A tyrosine on an exposed β-strand, with a methionine and an arginine close by, marks the site in this design run. It offers a binder both an aromatic ring to lean on and a hydroxyl to hydrogen-bond with. The target is an N-acetyltransferase domain-containing protein, and the binder is a nanobody of 119 residues.

Target sequence: MSEPLSIHHDLDGHQFETTVDGDRAYLSYMDLGKQTLDIYRTFVPNSLRGRGIAAALTKTALEYADRMGYTVIASCSYVERYMARTEGPAEQD

Starting nanobody: QVQLVESGGGLVQAGGSLRLSCTASGRFSSDAKMAWFRQAPGKEREFLATVSPDGTRSYYMDSVKGRFTISRDKGKNTVYLQMDSLKPEDTAVYYCTAVDPDRYPKQYWGQGTQVTVSS

Backbone model:
Amino acid sequence: MSEPLSIHHDLDGHQFETTVDGDRAYLSYMDLGKQTLDIYRTFVPNSLRGRGIAAALTKTALEYADRMGYTVIASCSYVERYMARTEGPAEQD
Amino acid sequence: QVQLVESGGGLVQAGGSLRLSCTASGRFSSDAKMAWFRQAPGKEREFLATVSPDGTRSYYMDSVKGRFTISRDKGKNTVYLQMDSLKPEDTAVYYCTAVDPDRYPKQYWGQGTQVTVSS
Repeated sequence: MSEPLSIHHDLDGHQFETTVDGDRAYLSYMDLGKQTLDIYRTFVPNSLRGRGIAAALTKTALEYADRMGYTVIASCSYVERYMARTEGPAEQD
Repeated sequence: QVQLVESGGGLVQAGGSLRLSCTASGRFSSDAKMAWFRQAPGKEREFLATVSPDGTRSYYMDSVKGRFTISRDKGKNTVYLQMDSLKPEDTAVYYCTAVDPDRYPKQYWGQGTQVTVSS
């Protein structure tokens, strides 16, 4: 019964979201204009922790931003740390 | 039923200062994201400044960085924009917006407040 993780991009709601076992996880952003997205929240309910869902949401959002030519501002500590891990020299913070 | 009401606009001479405020009626989630935009006559609405839900992270449009300061008072559901060293190019209607990830519709806009900077 386990399905592959399916992430939906709600363009109007400015979210990437997935539902697993009836529980919803999401990543939220604000479009600031001038090809800039501000990712400000990543939410994974406790029931879904430990399954890599926050990382999958973040990867999906960053791949979308890169494909569309957006610059990303990380106003969420999870995404900030994720980007520091995957984008070269470590940043202090 | 969240409504955002901006205030503090007015007429000011170049080099002057204004402080805008935006007060929410109703309850915001603790994770709502707030920002200021403006729209000059004949132009598209443009981003100015945003502040994280906890008030600790701010981001500014380059042309206002160093002149404008955004801040947030969670206790009063209020966000502020302190505008210093105003220029005629800052003349616009200023809009407050909030995005609440736990509501639908998720984004709310105020009616705007006019700022006019005379040379």

All structures here are computed, and the effect of each sequence change is inferred from those predictions rather than measured. Numbering runs sequentially along each chain, not by an antibody scheme.

That tyrosine is the target's Y40, and its neighbors are M30 and R41. The starting nanobody meets them with CDR1 and CDR3, while CDR2 reaches toward the target's I73, S75 and E80. Each step makes replacements in the current lead, which at first is the starting design.

What happens with D to E at position 31, V to Y at position 99 and P to Y at position 101?

Result: The predicted effect is strongly negative. In the lead, D31 in CDR1 forms a salt bridge with the target's R41, while in CDR3, V99 rests on target M30 and P101 on target Y26, Y40 and R41. The variant cannot be placed reliably, perhaps because two added rings crowd this patch.

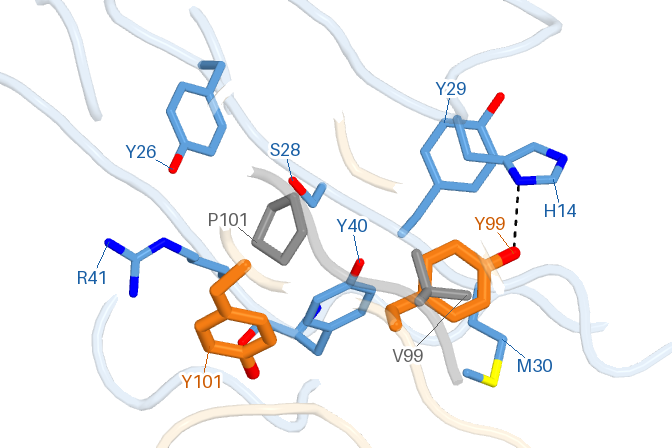
P to Y at position 101 and V to Y at position 99 near target Y26, M30, Y40 and R41, with old side chains gray, new ones orange and target residues blue. Throughout, dashed lines are the polar contacts of just the one model drawn; the text follows the consensus of the predictions, so the two can differ.

How does CDR2 take R to V at position 57 and Y to M at position 59?

Result: The variant is expected to be a weaker binder. Valine gives up the arginine's salt bridge to target E80 and its contact with S75. Methionine keeps the tyrosine's contact with target I73 but trades L32 for D38. Framework F37 picks up target L32, apparently too little to compensate.

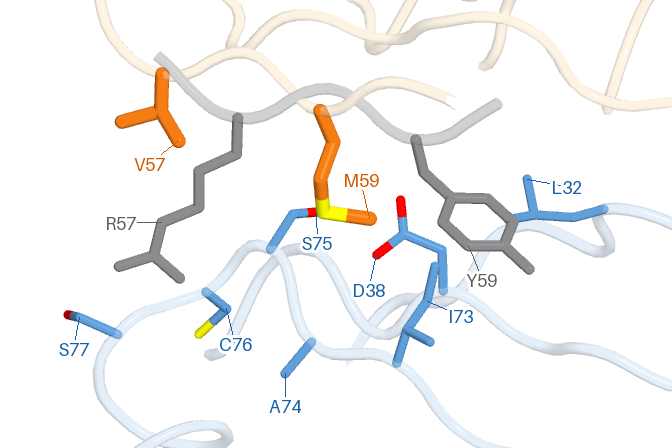
Y to M at position 59 and R to V at position 57, with target L32, D38, I73 and S75.

What about T to I at position 50, P to R at position 101 and Q to G at position 107?

Result: This is a large predicted loss, with no dependable pose. The lead's T50 in CDR2 and Q107 in CDR3 only graze the target. Position 101 is the likelier culprit, since an arginine there would put positive charge beside the target's R41.

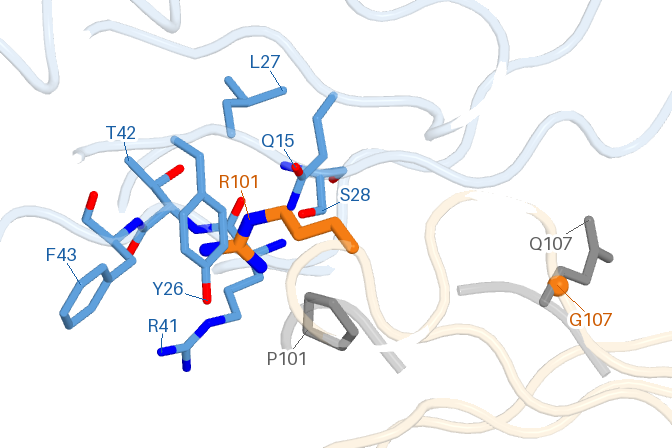
P to R at position 101 and Q to G at position 107, laid onto the lead's pose near target Q15, Y26 and R41.

What follows from K to N at position 33 and P to K at position 101?

Result: The pair is predicted to impair binding severely. The lead's K33 in CDR1 lies along target M30 and Y40, pairs with D38 and hydrogen-bonds to S75. Asparagine cannot form that salt bridge, and lysine at 101 again brings positive charge toward target R41. No clear complex emerges to separate the effects.

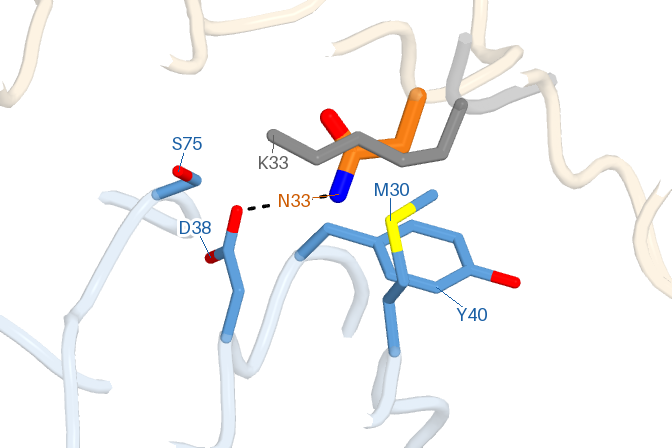
K to N at position 33, with target M30, D38, Y40 and S75.

How do D to W at position 31, K to W at position 33 and R to T at position 57 fare?

Result: They are computed to be highly unfavorable, and the binding mode becomes uncertain. The original residues pair with the target's R41, D38 and E80, respectively. Removing those charges while fitting two tryptophans into CDR1 may be more than the interface can absorb.

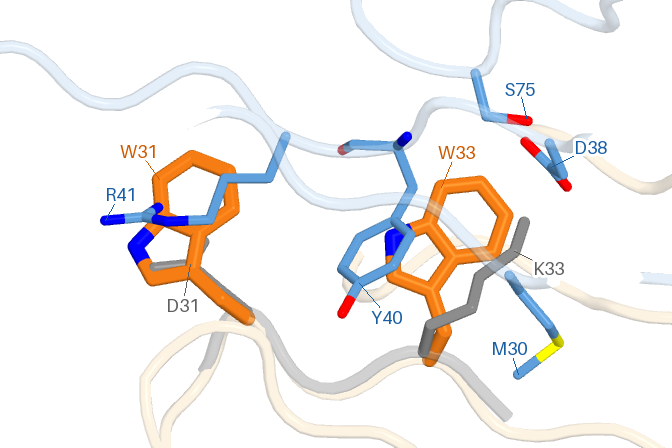
K to W at position 33 and D to W at position 31, laid onto the lead's pose near target D38, Y40 and R41.

What if CDR2 receives T to I at position 50, S to R at position 52 and Y to D at position 59?

Result: Predicted binding is essentially unchanged, and the lead stays. The nanobody does dock differently. Positions 50 and 52, previously marginal, both meet target M30, with I50 also against Y40 and R52 hydrogen-bonded to H14. Position 59 leaves the target's L32 and I73, and its new carboxylate bonds to Y40 and R41. A fresh set of contacts need not be a better one.

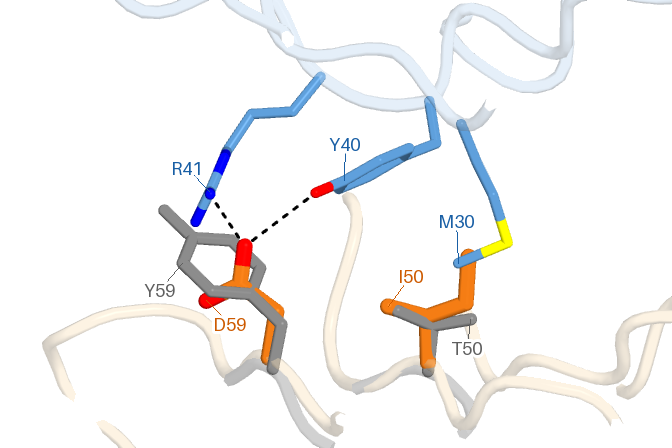
Y to D at position 59 and T to I at position 50 near target M30, Y40 and R41, with the old binder laid onto the new pose.

What comes of D to L at position 31, K to N at position 33 and K to R at position 106?

Result: The predicted effect is negative. L31 lets go of target R41, and N33 holds only target Y40, losing the salt bridge to D38. In CDR3, R106 drops the lysine's contact with target Q15. Peripheral gains, such as the binder's R57 meeting target S77, do not seem to cover these losses.

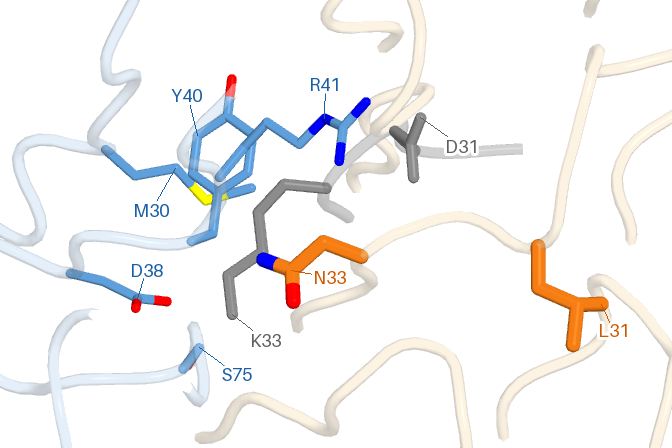
K to N at position 33 and D to L at position 31, with target D38, Y40 and R41.

And A to G at position 32, D to Y at position 102 and Q to R at position 107?

Result: A much weaker binder is expected, with no settled position on the target. The lead's A32 makes no lasting contact, and Q107 just brushes target H14. D102 in CDR3, however, hydrogen-bonds to target Y26, so losing its carboxylate is a plausible cause.

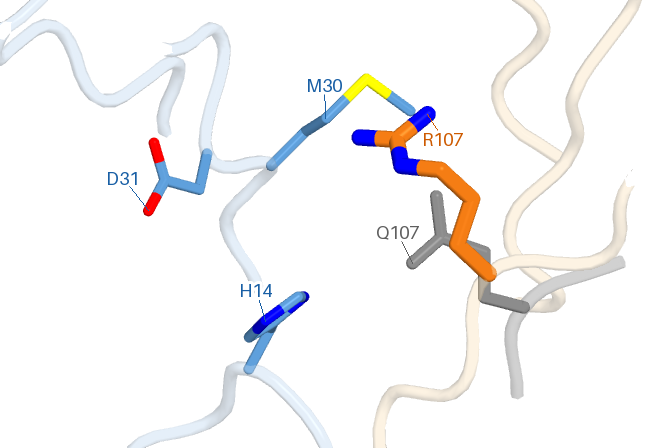
Q to R at position 107, laid onto the lead's pose near target H14, M30 and D31.

What do K to R at position 33 and S to T at position 58 do?

Result: The outcome is a large predicted loss. Both replacements are conservative: arginine keeps the charge that faces target D38, and S58 in CDR2 has no regular partner on the target. Yet the variant has no reliable pose, and the contacts do not explain why.

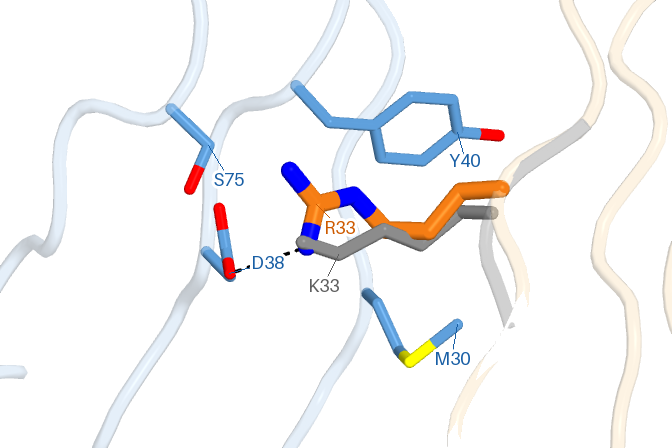
K to R at position 33, with target M30, D38, Y40 and S75.

What if K to R at position 33 comes with Y to H at position 59 and K to G at position 106?

Result: This combination is computed to be unfavorable. R33 reproduces the lysine's contacts, so arginine can fit here. H59 keeps target I73 but loses L32, and G106 swaps contact with target Q15 for a backbone hydrogen bond to D12. The binder's P101 also slips off target R41, so the cost may lie in thinner packing.

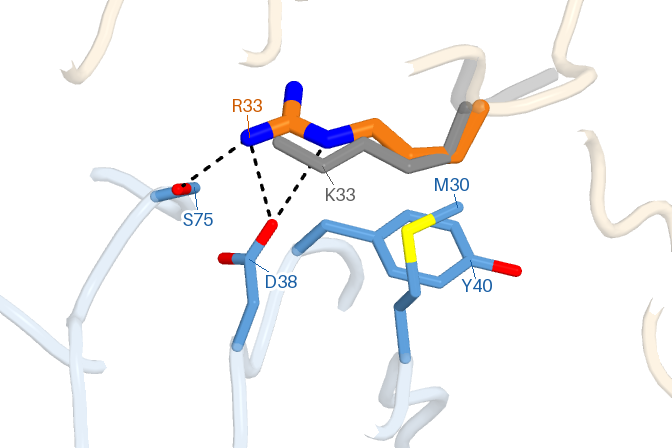
K to R at position 33 in this combination, with target M30, D38, Y40 and S75.

How does the nanobody respond to T to P at position 50, T to N at position 97 and D to P at position 102?

Result: The predicted effect is sharply negative, and the docking is unresolved. The lead's T50 grazes target L32 and D38, and T97 makes no steady contact. Proline at 102 cannot supply the side-chain bond to target Y26, and either new proline could distort the backbone.

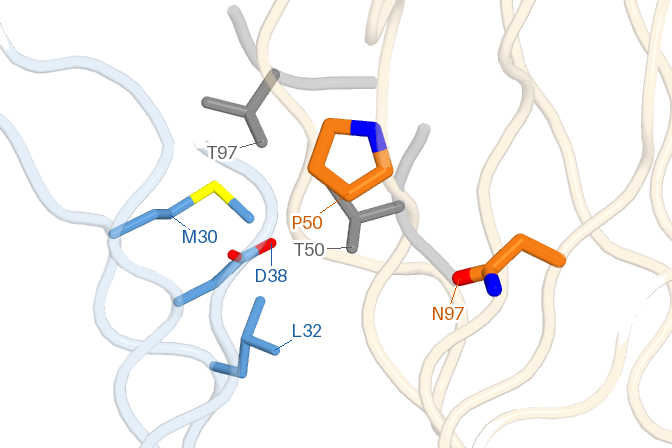
T to P at position 50 and T to N at position 97, with target M30, L32 and D38.

What is the effect of Y to P at position 59 with D to T at position 102?

Result: They are predicted to impair binding greatly. The variant lacks both the ring that covers target L32 and I73 and the carboxylate that bonds to Y26. No trustworthy pose remains, possibly because both ends of the interface are disturbed together.

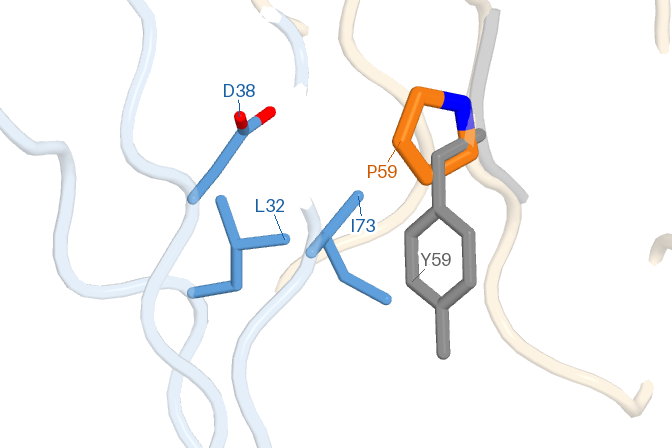
Y to P at position 59, laid onto the lead's pose near target L32, D38 and I73.

Where do S to T at position 52 and Y to E at position 104 take the design?

Result: This is a predicted gain, and the variant becomes the current lead. The replaced residues' contacts offer no explanation: position 52 skims target S75 before and after, and position 104 in CDR3 has no stable contact either way. An indirect effect on loop shape or charge is possible.

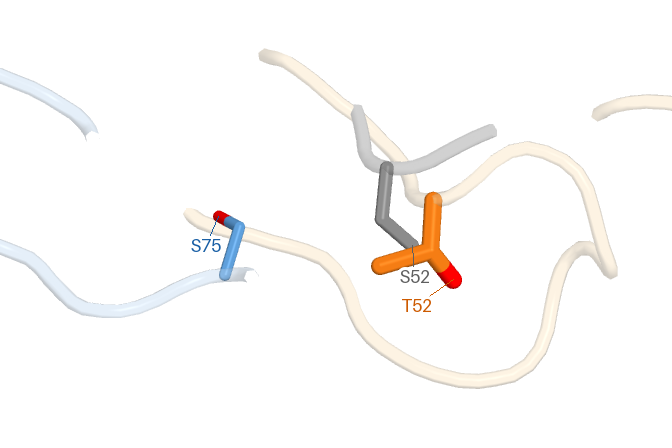
S to T at position 52, beside target S75.

What about D to Q at position 31, A to D at position 35 and D to N at position 102?

Result: The set is computed to be very unfavorable, leaving no clear pose. In the current lead, D31 and D102 both form salt bridges with target R41, and the replacements neutralize both. A35 sits at the edge of target M30, a greasy neighbor that probably suits aspartate poorly.

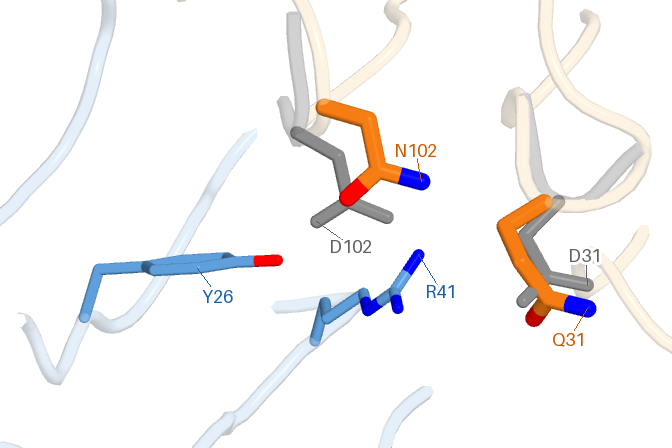
D to N at position 102 and D to Q at position 31, laid onto the lead's pose near target Y26 and R41.

What happens with D to Y at position 31, K to G at position 33 and V to S at position 99?

Result: The variant is expected to be a stronger binder and takes over as the lead. The pose shifts. Y31 lies against target R41 in place of the salt bridge, and G33 gives up the pairing with target D38. Where valine only grazed target M30 and Y40, S99 nestles against both and hydrogen-bonds to Y40, including through backbone. The binder's T50 now bonds to target D38, although D102 loses target Y26 and R41.

Removing the lysine side chain may let the nanobody settle closer, which the other replacements at 33 might not allow. With three changes together, none can claim the credit alone.

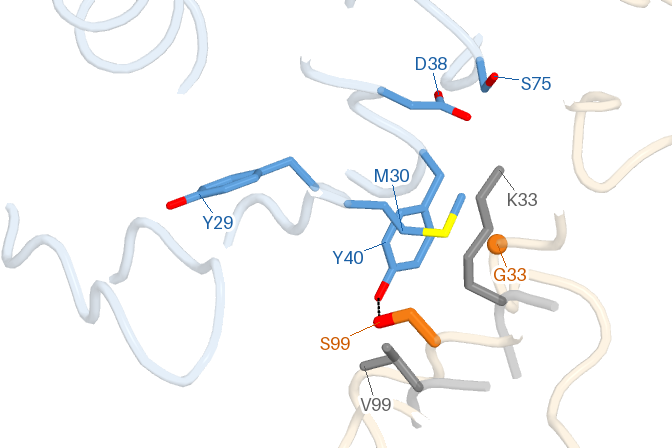
K to G at position 33 and V to S at position 99, with target M30, D38 and Y40.

What follows from T to S at position 52, D to E at position 102 and R to Y at position 103?

Result: These are predicted to improve binding, and all three carry forward. Position 52 returns to serine and still touches target S75, while 103 has no steady contact in either form. Where D102 only skimmed target Y26, E102 rests on it, hydrogen-bonds to it and forms a salt bridge with R41. Glutamate's extra methylene plausibly supplies the reach that the shifted pose needs. The binder's P53 also gains target Y40, and P101 a backbone hydrogen bond to target Q15.

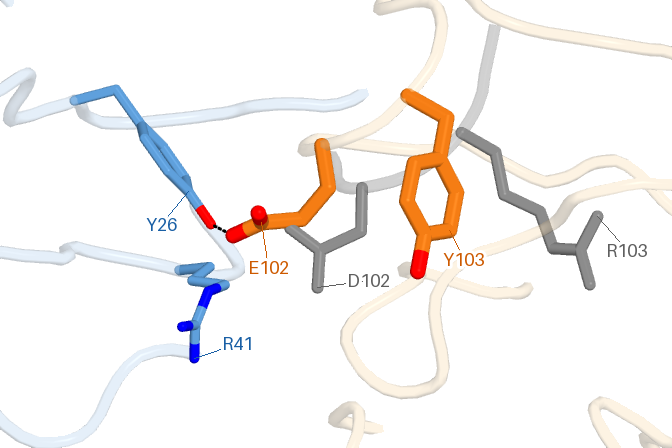
D to E at position 102 and R to Y at position 103, with target Y26 and R41.

How do Y to F at position 31, S to I at position 52 and Y to L at position 59 fare?

Result: The predicted effect is negative. F31 still meets target R41, and I52 still meets target S75. The lead's Y59, though, spans target I73, A74 and S75 and hydrogen-bonds to the A74 backbone, whereas leucine reaches only I73. The binder's T50 also loses its bond to target D38, suggesting that CDR2 is less well seated.

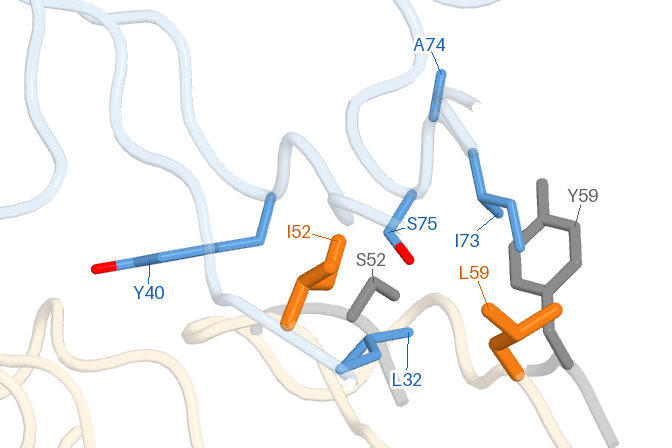
Y to L at position 59 and S to I at position 52, with target I73, A74 and S75.

What do T to V at position 50, P to I at position 101 and P to L at position 105 bring?

Result: A far weaker binder is expected. V50 still touches target D38 but has no hydroxyl to bond with it. I101 keeps target Y26 and R41 and gains a backbone bond to Y40, but loses the one to Q15. L105 leaves the proline's place on target G13 and Q15. The binder's S99 loses its hydrogen bonds to target Y40, hinting that the prolines help shape CDR3.

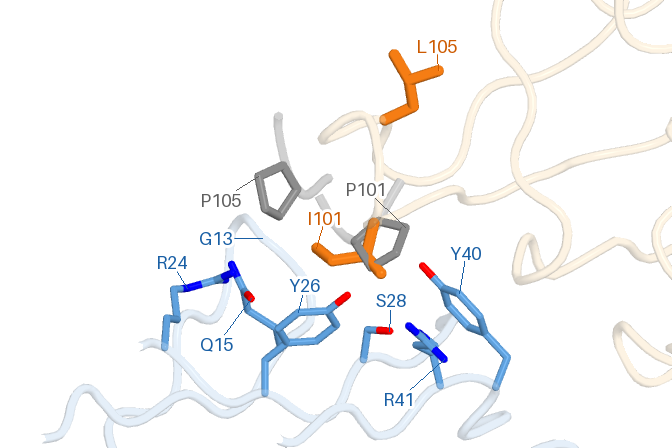
P to I at position 101 and P to L at position 105, with target G13, Q15, Y26, Y40 and R41.

And T to K at position 50, Y to L at position 59 and T to D at position 97?

Result: This is a large predicted loss, and the variant cannot be docked with confidence. Lysine could in principle pair with target D38 but may be too long for the threonine's spot. Leucine lacks the hydroxyl for the target's A74 backbone, and aspartate at 97 puts charge near target M30.

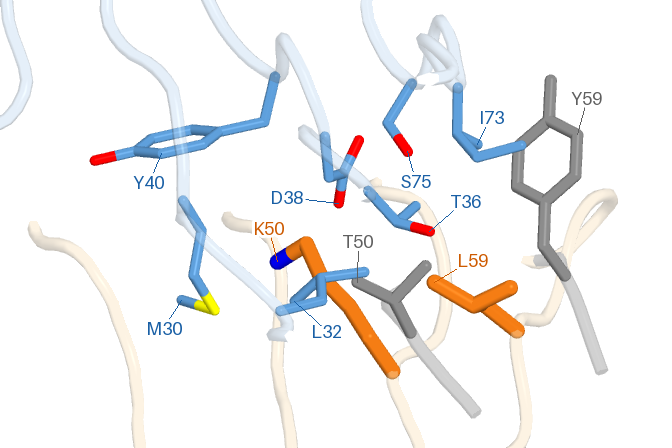
T to K at position 50 and Y to L at position 59, with target D38, I73 and S75.

The best design overall is the lead that acquired E102. It differs from the start by Y31, G33, S99, E102, Y103 and E104, and it is predicted to be a much stronger binder, with a confidently modelled interface.

Final nanobody: QVQLVESGGGLVQAGGSLRLSCTASGRFSSYAGMAWFRQAPGKEREFLATVSPDGTRSYYMDSVKGRFTISRDKGKNTVYLQMDSLKPEDTAVYYCTASDPEYEPKQYWGQGTQVTVSS

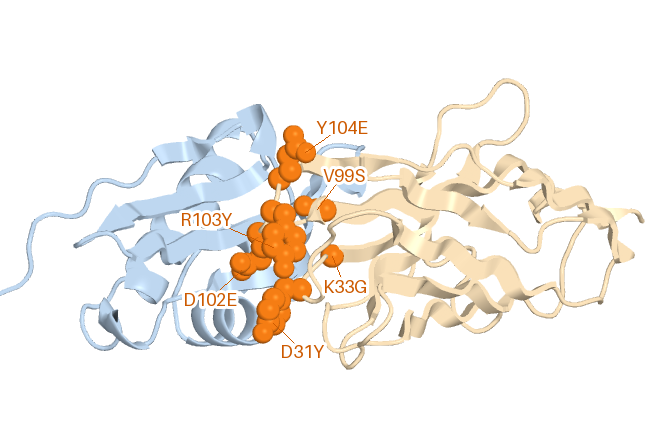
The whole final complex, with the target pale blue, the binder pale orange and side chains that differ from the start as orange spheres.

The predictions favor a close fit over the target's M30 and Y40, with glycine at binder position 33 and a small hydrogen-bonding serine at 99, a pairing tested only alongside Y31. Around target Y26 and R41, they favor proline at 101, an acid with enough reach at 102 and an aromatic ring at 31. In CDR2, they favor threonine at 50 to bond with target D38, arginine at 57 near target S75 and E80, and tyrosine at 59 to cover target I73 and bond to the A74 backbone. The binder's framework F37 and F47 cover the target's hydrophobic L32, while P105 and Q107 meet the stretch from target G13 to Q15.

The things to avoid are inferred from combined replacements. Every variant that replaces P101 or removes the acid at 102 is a large predicted loss, and none that replaces Y59 is a predicted gain. New prolines, tryptophans in CDR1 and positive charge facing target R41 also appear only in computed losses. The starting salt bridges from positions 31 and 33 need not be preserved, since the predictions prefer a design that trades them for snug packing and well-placed hydrogen bonds.